# Reading a nanobody interface on bovine mitochondrial thioredoxin

The nanobody covers a patch of loops, helix and a little strand around the active site of bovine mitochondrial thioredoxin. This surface includes a tryptophan, acidic side chains and stretches of exposed backbone.

Target sequence: TFNIQDGPDFQDRVVNSETPVVVDFHAQWCGPCKILGPRLEKVVAKQHGKVVMAKVDIDDHTDLALEYEVSAVPTVLAMKNGDVVDKFVGIKDEDQLEAFLKKLIG

Starting nanobody: QLQLVESGGGLVQAGGSMRLSCAASGFILDGYAGWHRQAPGKQRELVAKIFGEETSYDDSVKGRFTISRDNTKNTVYLQMNSLKVEDTAVYYCAAVLDGPEYYAQYWGQGTQVTVSS

This is the structural model for those sequences.
Amino acid sequence: TFNIQDGPDFQDRVVNSETPVVVDFHAQWCGPCKILGPRLEKVVAKQHGKVVMAKVDIDDHTDLALEYEVSAVPTVLAMKNGDVVDKFVGIKDEDQLEAFLKKLIG
Amino acid sequence: QLQLVESGGGLVQAGGSMRLSCAASGFILDGYAGWHRQAPGKQRELVAKIFGEETSYDDSVKGRFTISRDNTKNTVYLQMNSLKVEDTAVYYCAAVLDGPEYYAQYWGQGTQVTVSS
């Protein structure tokens, strides 16, 4: 799991990634984000490197949030080969997160 | 229908002052609110935020800009003093509606601030 530092960092570590990436858009003022974030990290860790998790703070990276049309937090994008292939908004339980990742890794 | 409407922008000389207003309709503006700006050719950036009674500022505006809220008018303000040419941008108000599963962020349409030397 890693925090995006800037635009080039996002390009290198998410868009150009050879491994599928789940991108967690979050904010410090977002209560639901504090529930989802650790839960998603746990489920991603179970995949043994078949997927990586990137975190984007929408206050620090307003441009990325706007580019990917993120208007609510938490929003999680599933990205493969630089494309968004799936998305959800809000809290999910572990079973839902496992299903989400299975579709991405699949 | 939920709306944020900015007002108060315009042309001002460097060193001058200006106050922006962001009025909310359709909801109570009592949670997170922020002012962002986007200069020509630049990315949109957060310049000030307020949550409850806590405020925070980007280093480039600290000491010059003050964010405040008037709950009786359902309005958030940005007082901008000692303006510099670098402050020229479209200024956007953002506010958040909280929910049990997610928080939704809403934007105004923006107001132009132009600082001339």

All structures and binding effects described here are computed, not measured. Numbering runs sequentially along each chain rather than following an antibody scheme. Changes are always in the binder, and each variant is compared with the working design, the best one so far.

## Variant 1

Q: What does V96A do in CDR3?

A: It is predicted to improve binding and enters the working design. Alanine rests against target W29, as valine does, so the contacts leave the gain unexplained.

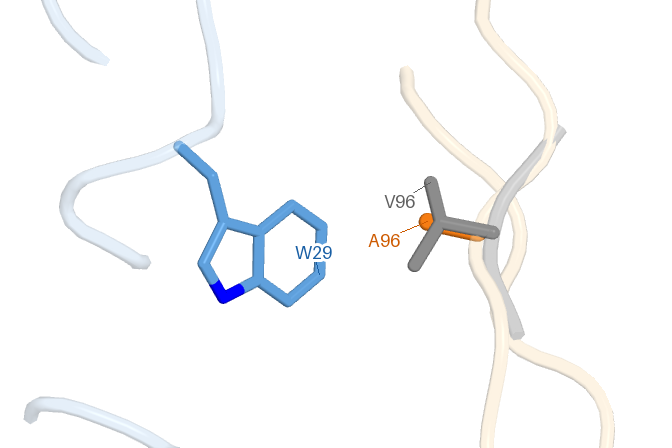
V96A beside target W29, with the old side chain gray, the new one orange and the target blue. These views use one predicted model apiece and draw its polar contacts as dashes; some don't hold up in repeat predictions, and the text doesn't count them.

## Variant 2

Q: How does F51L+G99F+Y102S+Y103W fare?

A: Computed binding drops sharply, and the working design stays. Binder Y102 lies against target A72, V89 and G90, whereas serine only grazes that area. Binder L51 and W103 preserve their positions' contacts, F99 finds no steady partner, and W107 loses target L66. Removing the ring at 102 is a plausible cause, though it is not tested alone.

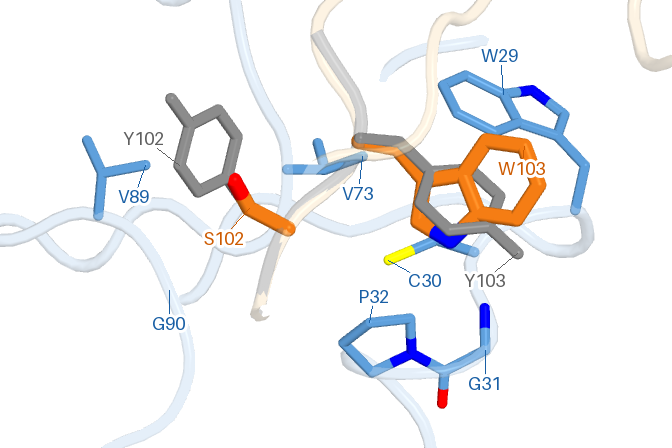
Y103W and Y102S with target W29, P32, V73, V89 and G90.

## Variant 3

Q: What follows from F51D+A96L+Y102F+Y103N?

A: The set is expected to hurt badly and is dropped. No reliable bound arrangement emerges, so the new contacts are unknown. Three of the replaced residues touch target W29, which suggests that the packing around it is disrupted.

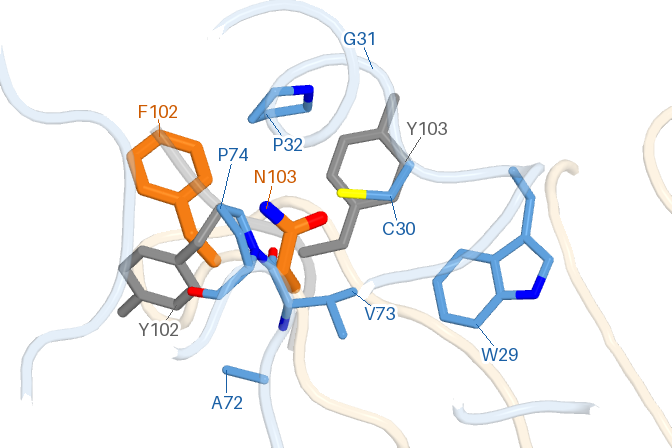
Y103N and Y102F laid onto the earlier design's pose, near target W29, P32, A72 and V73.

## Variant 4

Q: Does G31S in CDR1 matter?

A: Computed binding stays about level, and the change is not kept. Neither residue holds a steady contact with the target. Binder Q43 loses its hydrogen bond to target D63 at no apparent cost.

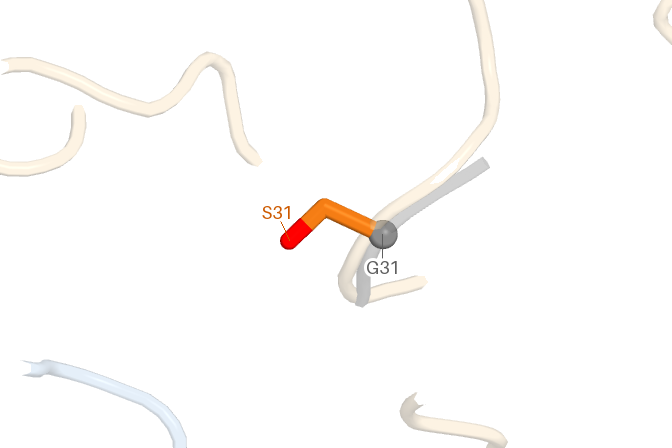
G31S, with no target residue near enough to draw.

## Variant 5

Q: What happens with Y32S, one position along?

A: It is predicted to impair binding severely, so tyrosine stays. Binder Y32 leans on target W29 and hydrogen-bonds to target D59. With serine, the nanobody cannot be placed with confidence, perhaps because so short a side chain cannot replace the ring's packing.

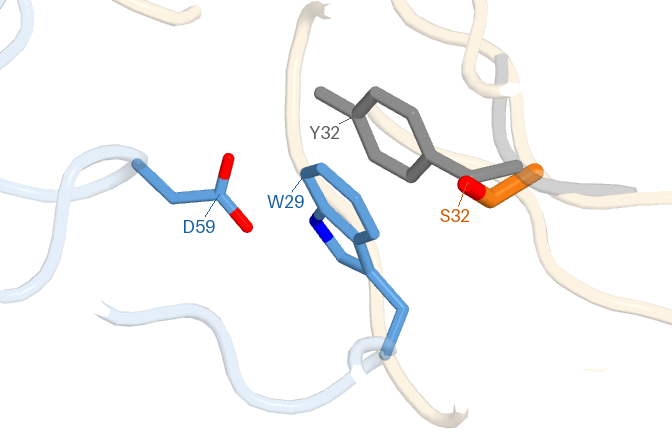
Y32S laid onto the earlier design's pose, with target W29 and D59.

## Variant 6

Q: Where does F51V+A96V lead?

A: Computed binding goes up, and both changes carry forward. Both positions still touch target W29, while binder Q43 loses its hydrogen bond to target D63. Valine's return at 96 suggests that the preferred size there may depend on the bulk at CDR2 position 51, but F51V is not tested beside A96.

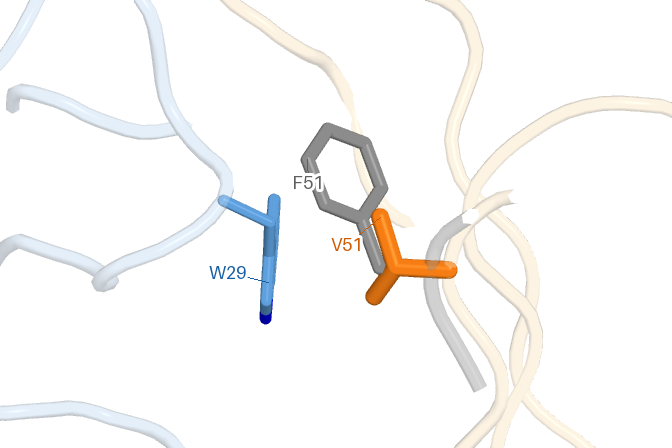
F51V next to target W29.

## Variant 7

Q: What is the effect of Q105I in CDR3?

A: It is expected to help and joins the working design. Isoleucine keeps the backbone hydrogen bond with target S71 and adds packing against S71 and A72. Its branched, nonpolar side chain probably fits this loop more closely than flexible, polar glutamine. Binder Y103 also gains a hydrogen bond to the backbone of target G31.

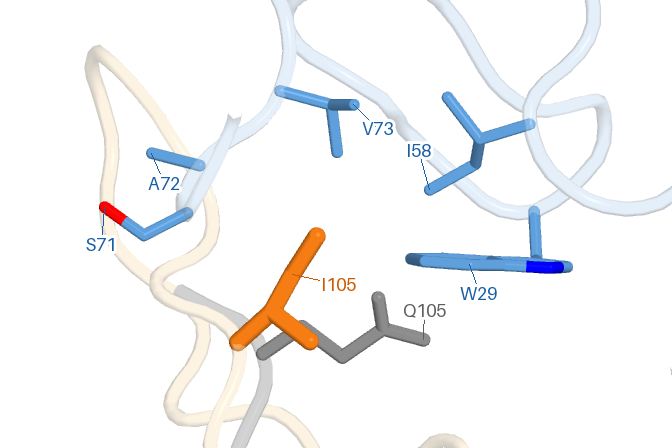
Q105I among target W29, I58, S71, A72 and V73.

## Variant 8

Q: How does G31S behave in this background?

A: Predicted binding is essentially unchanged, and glycine stays. The position has no lasting target contact with either residue.

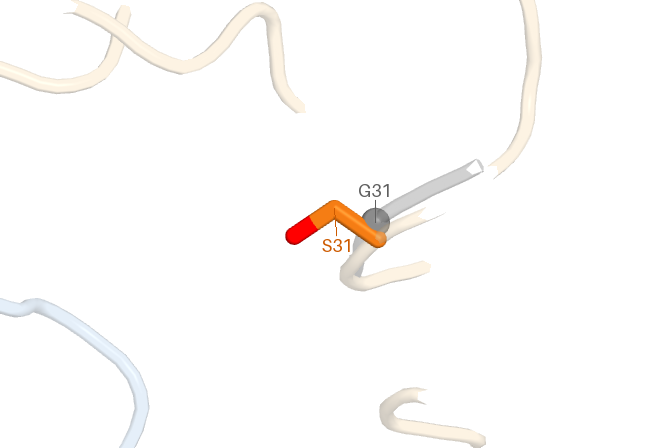
G31S, with no target residue within drawing range.

## Variant 9

Q: What comes of V96L?

A: Computed binding falls steeply, so valine is retained. Both residues touch target W29, and the contacts alone do not explain the loss. Since alanine and valine are each accommodated here, leucine may be too large for the space.

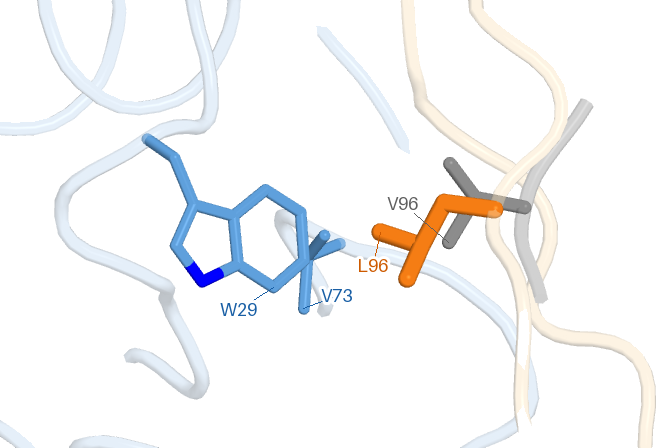
V96L with target W29 and V73.

## Variant 10

Q: Does L29S in CDR1 shift the outcome?

A: It is expected to make little difference and is set aside. Neither side chain steadily engages the target. Binder I105 picks up a contact with target V73, without a clear benefit.

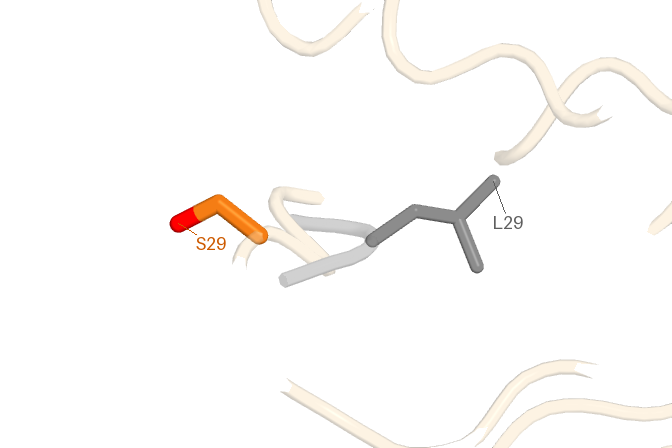
L29S, with the old binder laid onto the new pose and no target residue close enough to show.

## Variant 11

Q: How does G99I+Y103F compare?

A: The pair is predicted to impair binding and is not kept. Binder F103 retains tyrosine's packing on target W29, C30 and P32 and its backbone bond with V73. It lacks the hydroxyl, however, and the hydrogen bond to target G31 disappears. That may explain the decline, although binder position 99, still only brushing target P32, could contribute.

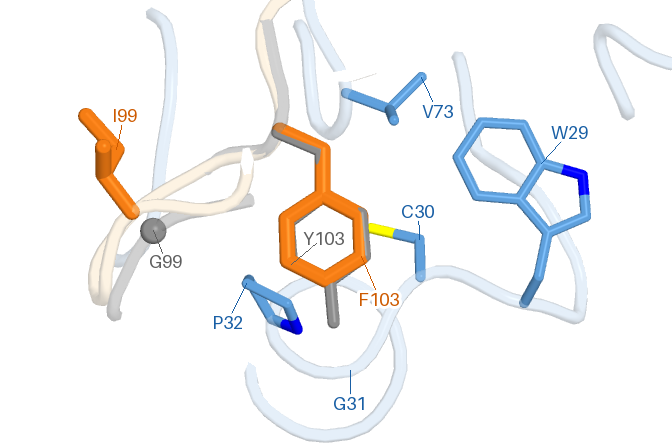
Y103F and G99I with target W29, C30, G31, P32 and V73.

## Variant 12

Q: What does I105P bring?

A: Computed binding goes far down, and isoleucine stays. No dependable complex is predicted. Proline has no backbone NH and restricts the chain's shape, so it probably disrupts the backbone pairing with target S71, along with the packing on S71 and A72.

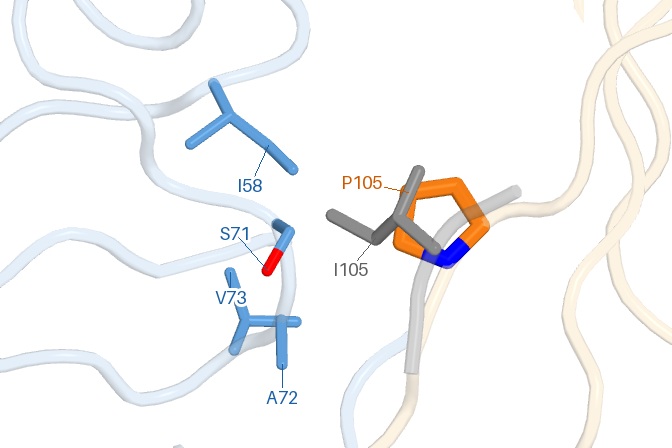
I105P near target I58, S71, A72 and V73.

## Variant 13

Q: What results from L29S+G31S+Y32F+G99Y?

A: Together they are predicted to improve binding, and all four carry forward. Binder F32 keeps a ring against target W29, which binder S31 now lightly touches. Binder S29 has no steady contact, and Y99, like glycine, only skims target P32. Elsewhere, binder E101 gains packing on target I91, and binder I105 on target V73. The loops may settle more closely, but no single change can take the credit.

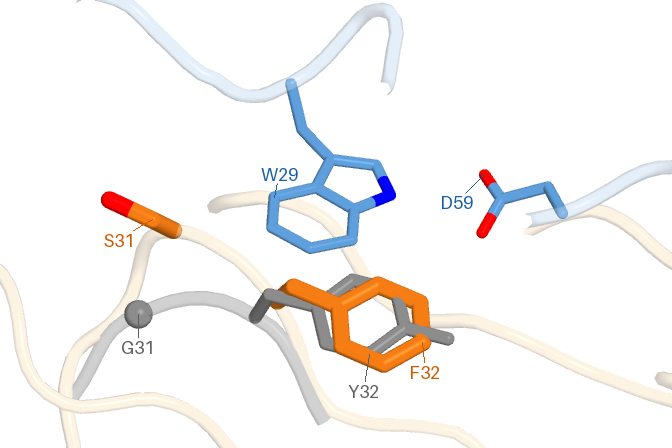
Y32F and G31S with target W29 and D59.

## Variant 14

Q: How does CDR3 respond to E101D?

A: Computed binding holds about steady, and glutamate remains. Both residues lie against target I91 and share a backbone hydrogen bond with it, an interaction that probably depends little on side-chain length.

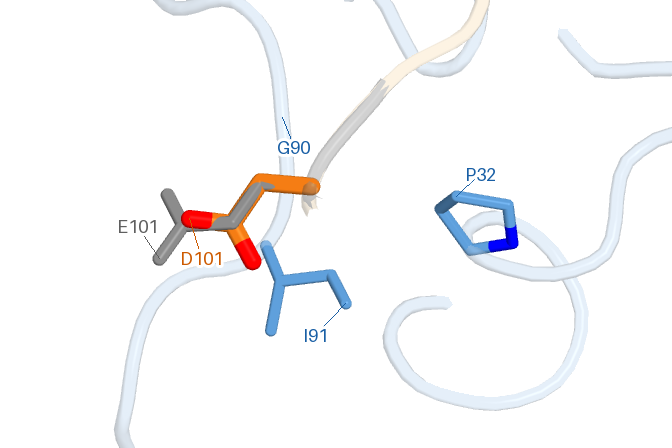
E101D beside target P32, G90 and I91.

## Variant 15

Q: What about V51L?

A: It is expected neither to help nor to hurt, so valine stays. Either side chain meets target W29, suggesting that position 51 has more room for leucine than position 96 does.

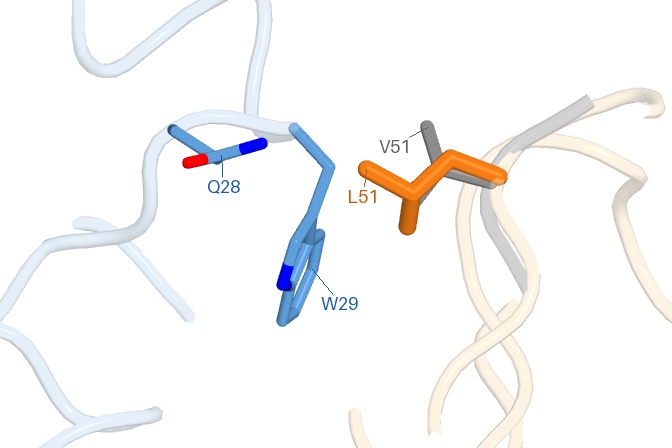
V51L with target Q28 and W29.

## Variant 16

Q: How does F32W+K49R+Y99F+I105M turn out?

A: It is predicted to impair binding greatly and is discarded. Binder K49 forms a salt bridge with target D59, which arginine scarcely reaches despite having the same charge. Binder M105 keeps its contacts with target S71 but trades A72 and V73 for I58, and binder Y102 also loses target A72. Contacts at binder positions 32 and 99 persist. The lost salt bridge and the altered packing are both plausible causes.

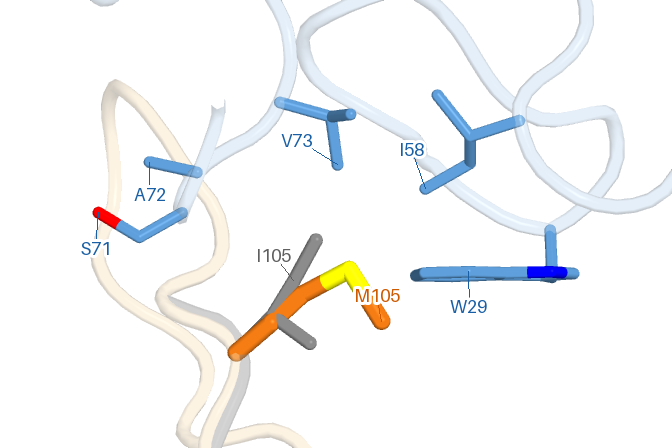
I105M among target W29, I58, S71, A72 and V73.

## Variant 17

Q: What does Y102W do?

A: Computed binding hardly moves, and tyrosine stays. Tryptophan gives up target A72 but still covers V89, so an aromatic ring against V89 may be enough.

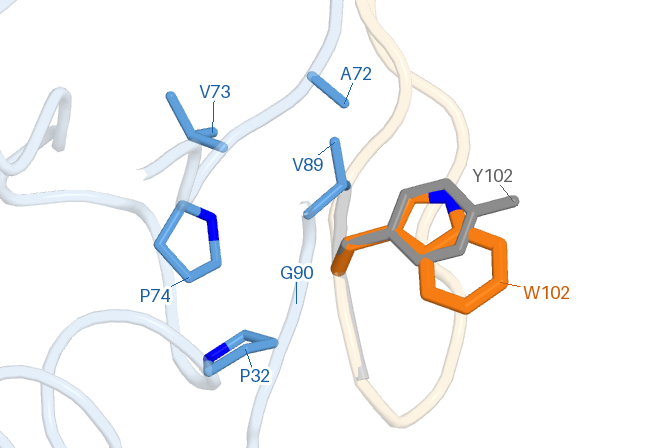
Y102W with target P32, A72, V73, P74, V89 and G90.

## What the target wants

The best design overall is variant 13, with predicted binding far better than the start's. It differs from the start by L29S+G31S+Y32F+F51V+G99Y+Q105I.

Final nanobody: QLQLVESGGGLVQAGGSMRLSCAASGFISDSFAGWHRQAPGKQRELVAKIVGEETSYDDSVKGRFTISRDNTKNTVYLQMNSLKVEDTAVYYCAAVLDYPEYYAIYWGQGTQVTVSS

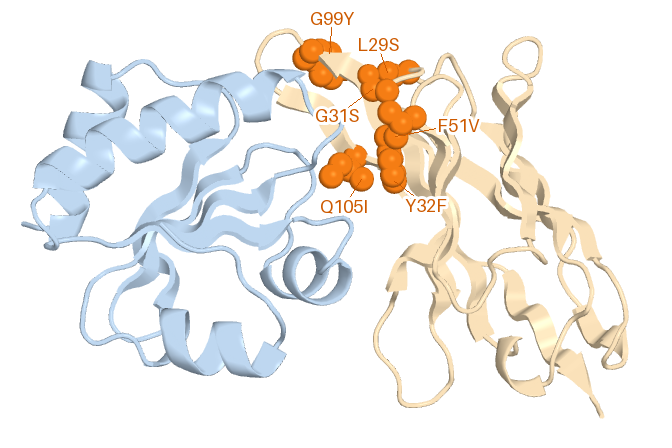
The final complex, with the target pale blue, the binder pale orange and side chains that differ from the start as orange spheres.

The predictions favor surrounding target W29 with hydrophobic side chains. On the binder, that means a phenylalanine or tyrosine ring at 32, valine or leucine at 51, a small residue such as valine at 96, and tyrosine at 103, which also hydrogen-bonds to target G31.

They also favor a CDR3 that pairs backbone to backbone, with binder positions 101, 103 and 105 bonding to target I91, V73 and S71, respectively. Isoleucine adds packing at 105, tyrosine or tryptophan suits 102, and either acidic residue serves at 101. The favored design keeps binder K49 paired with target D59, while framework H36, Q43, R44, L46 and W107 cover target D59, T62, D63 and L66. Single serine changes at binder positions 29 and 31 matter little.

The predictions argue against serine at 32, leucine at 96 and proline at 105. With less certainty, because these changes come only in combinations, they also disfavor removing the ring at 102, replacing Y103, and placing arginine at 49 or methionine at 105.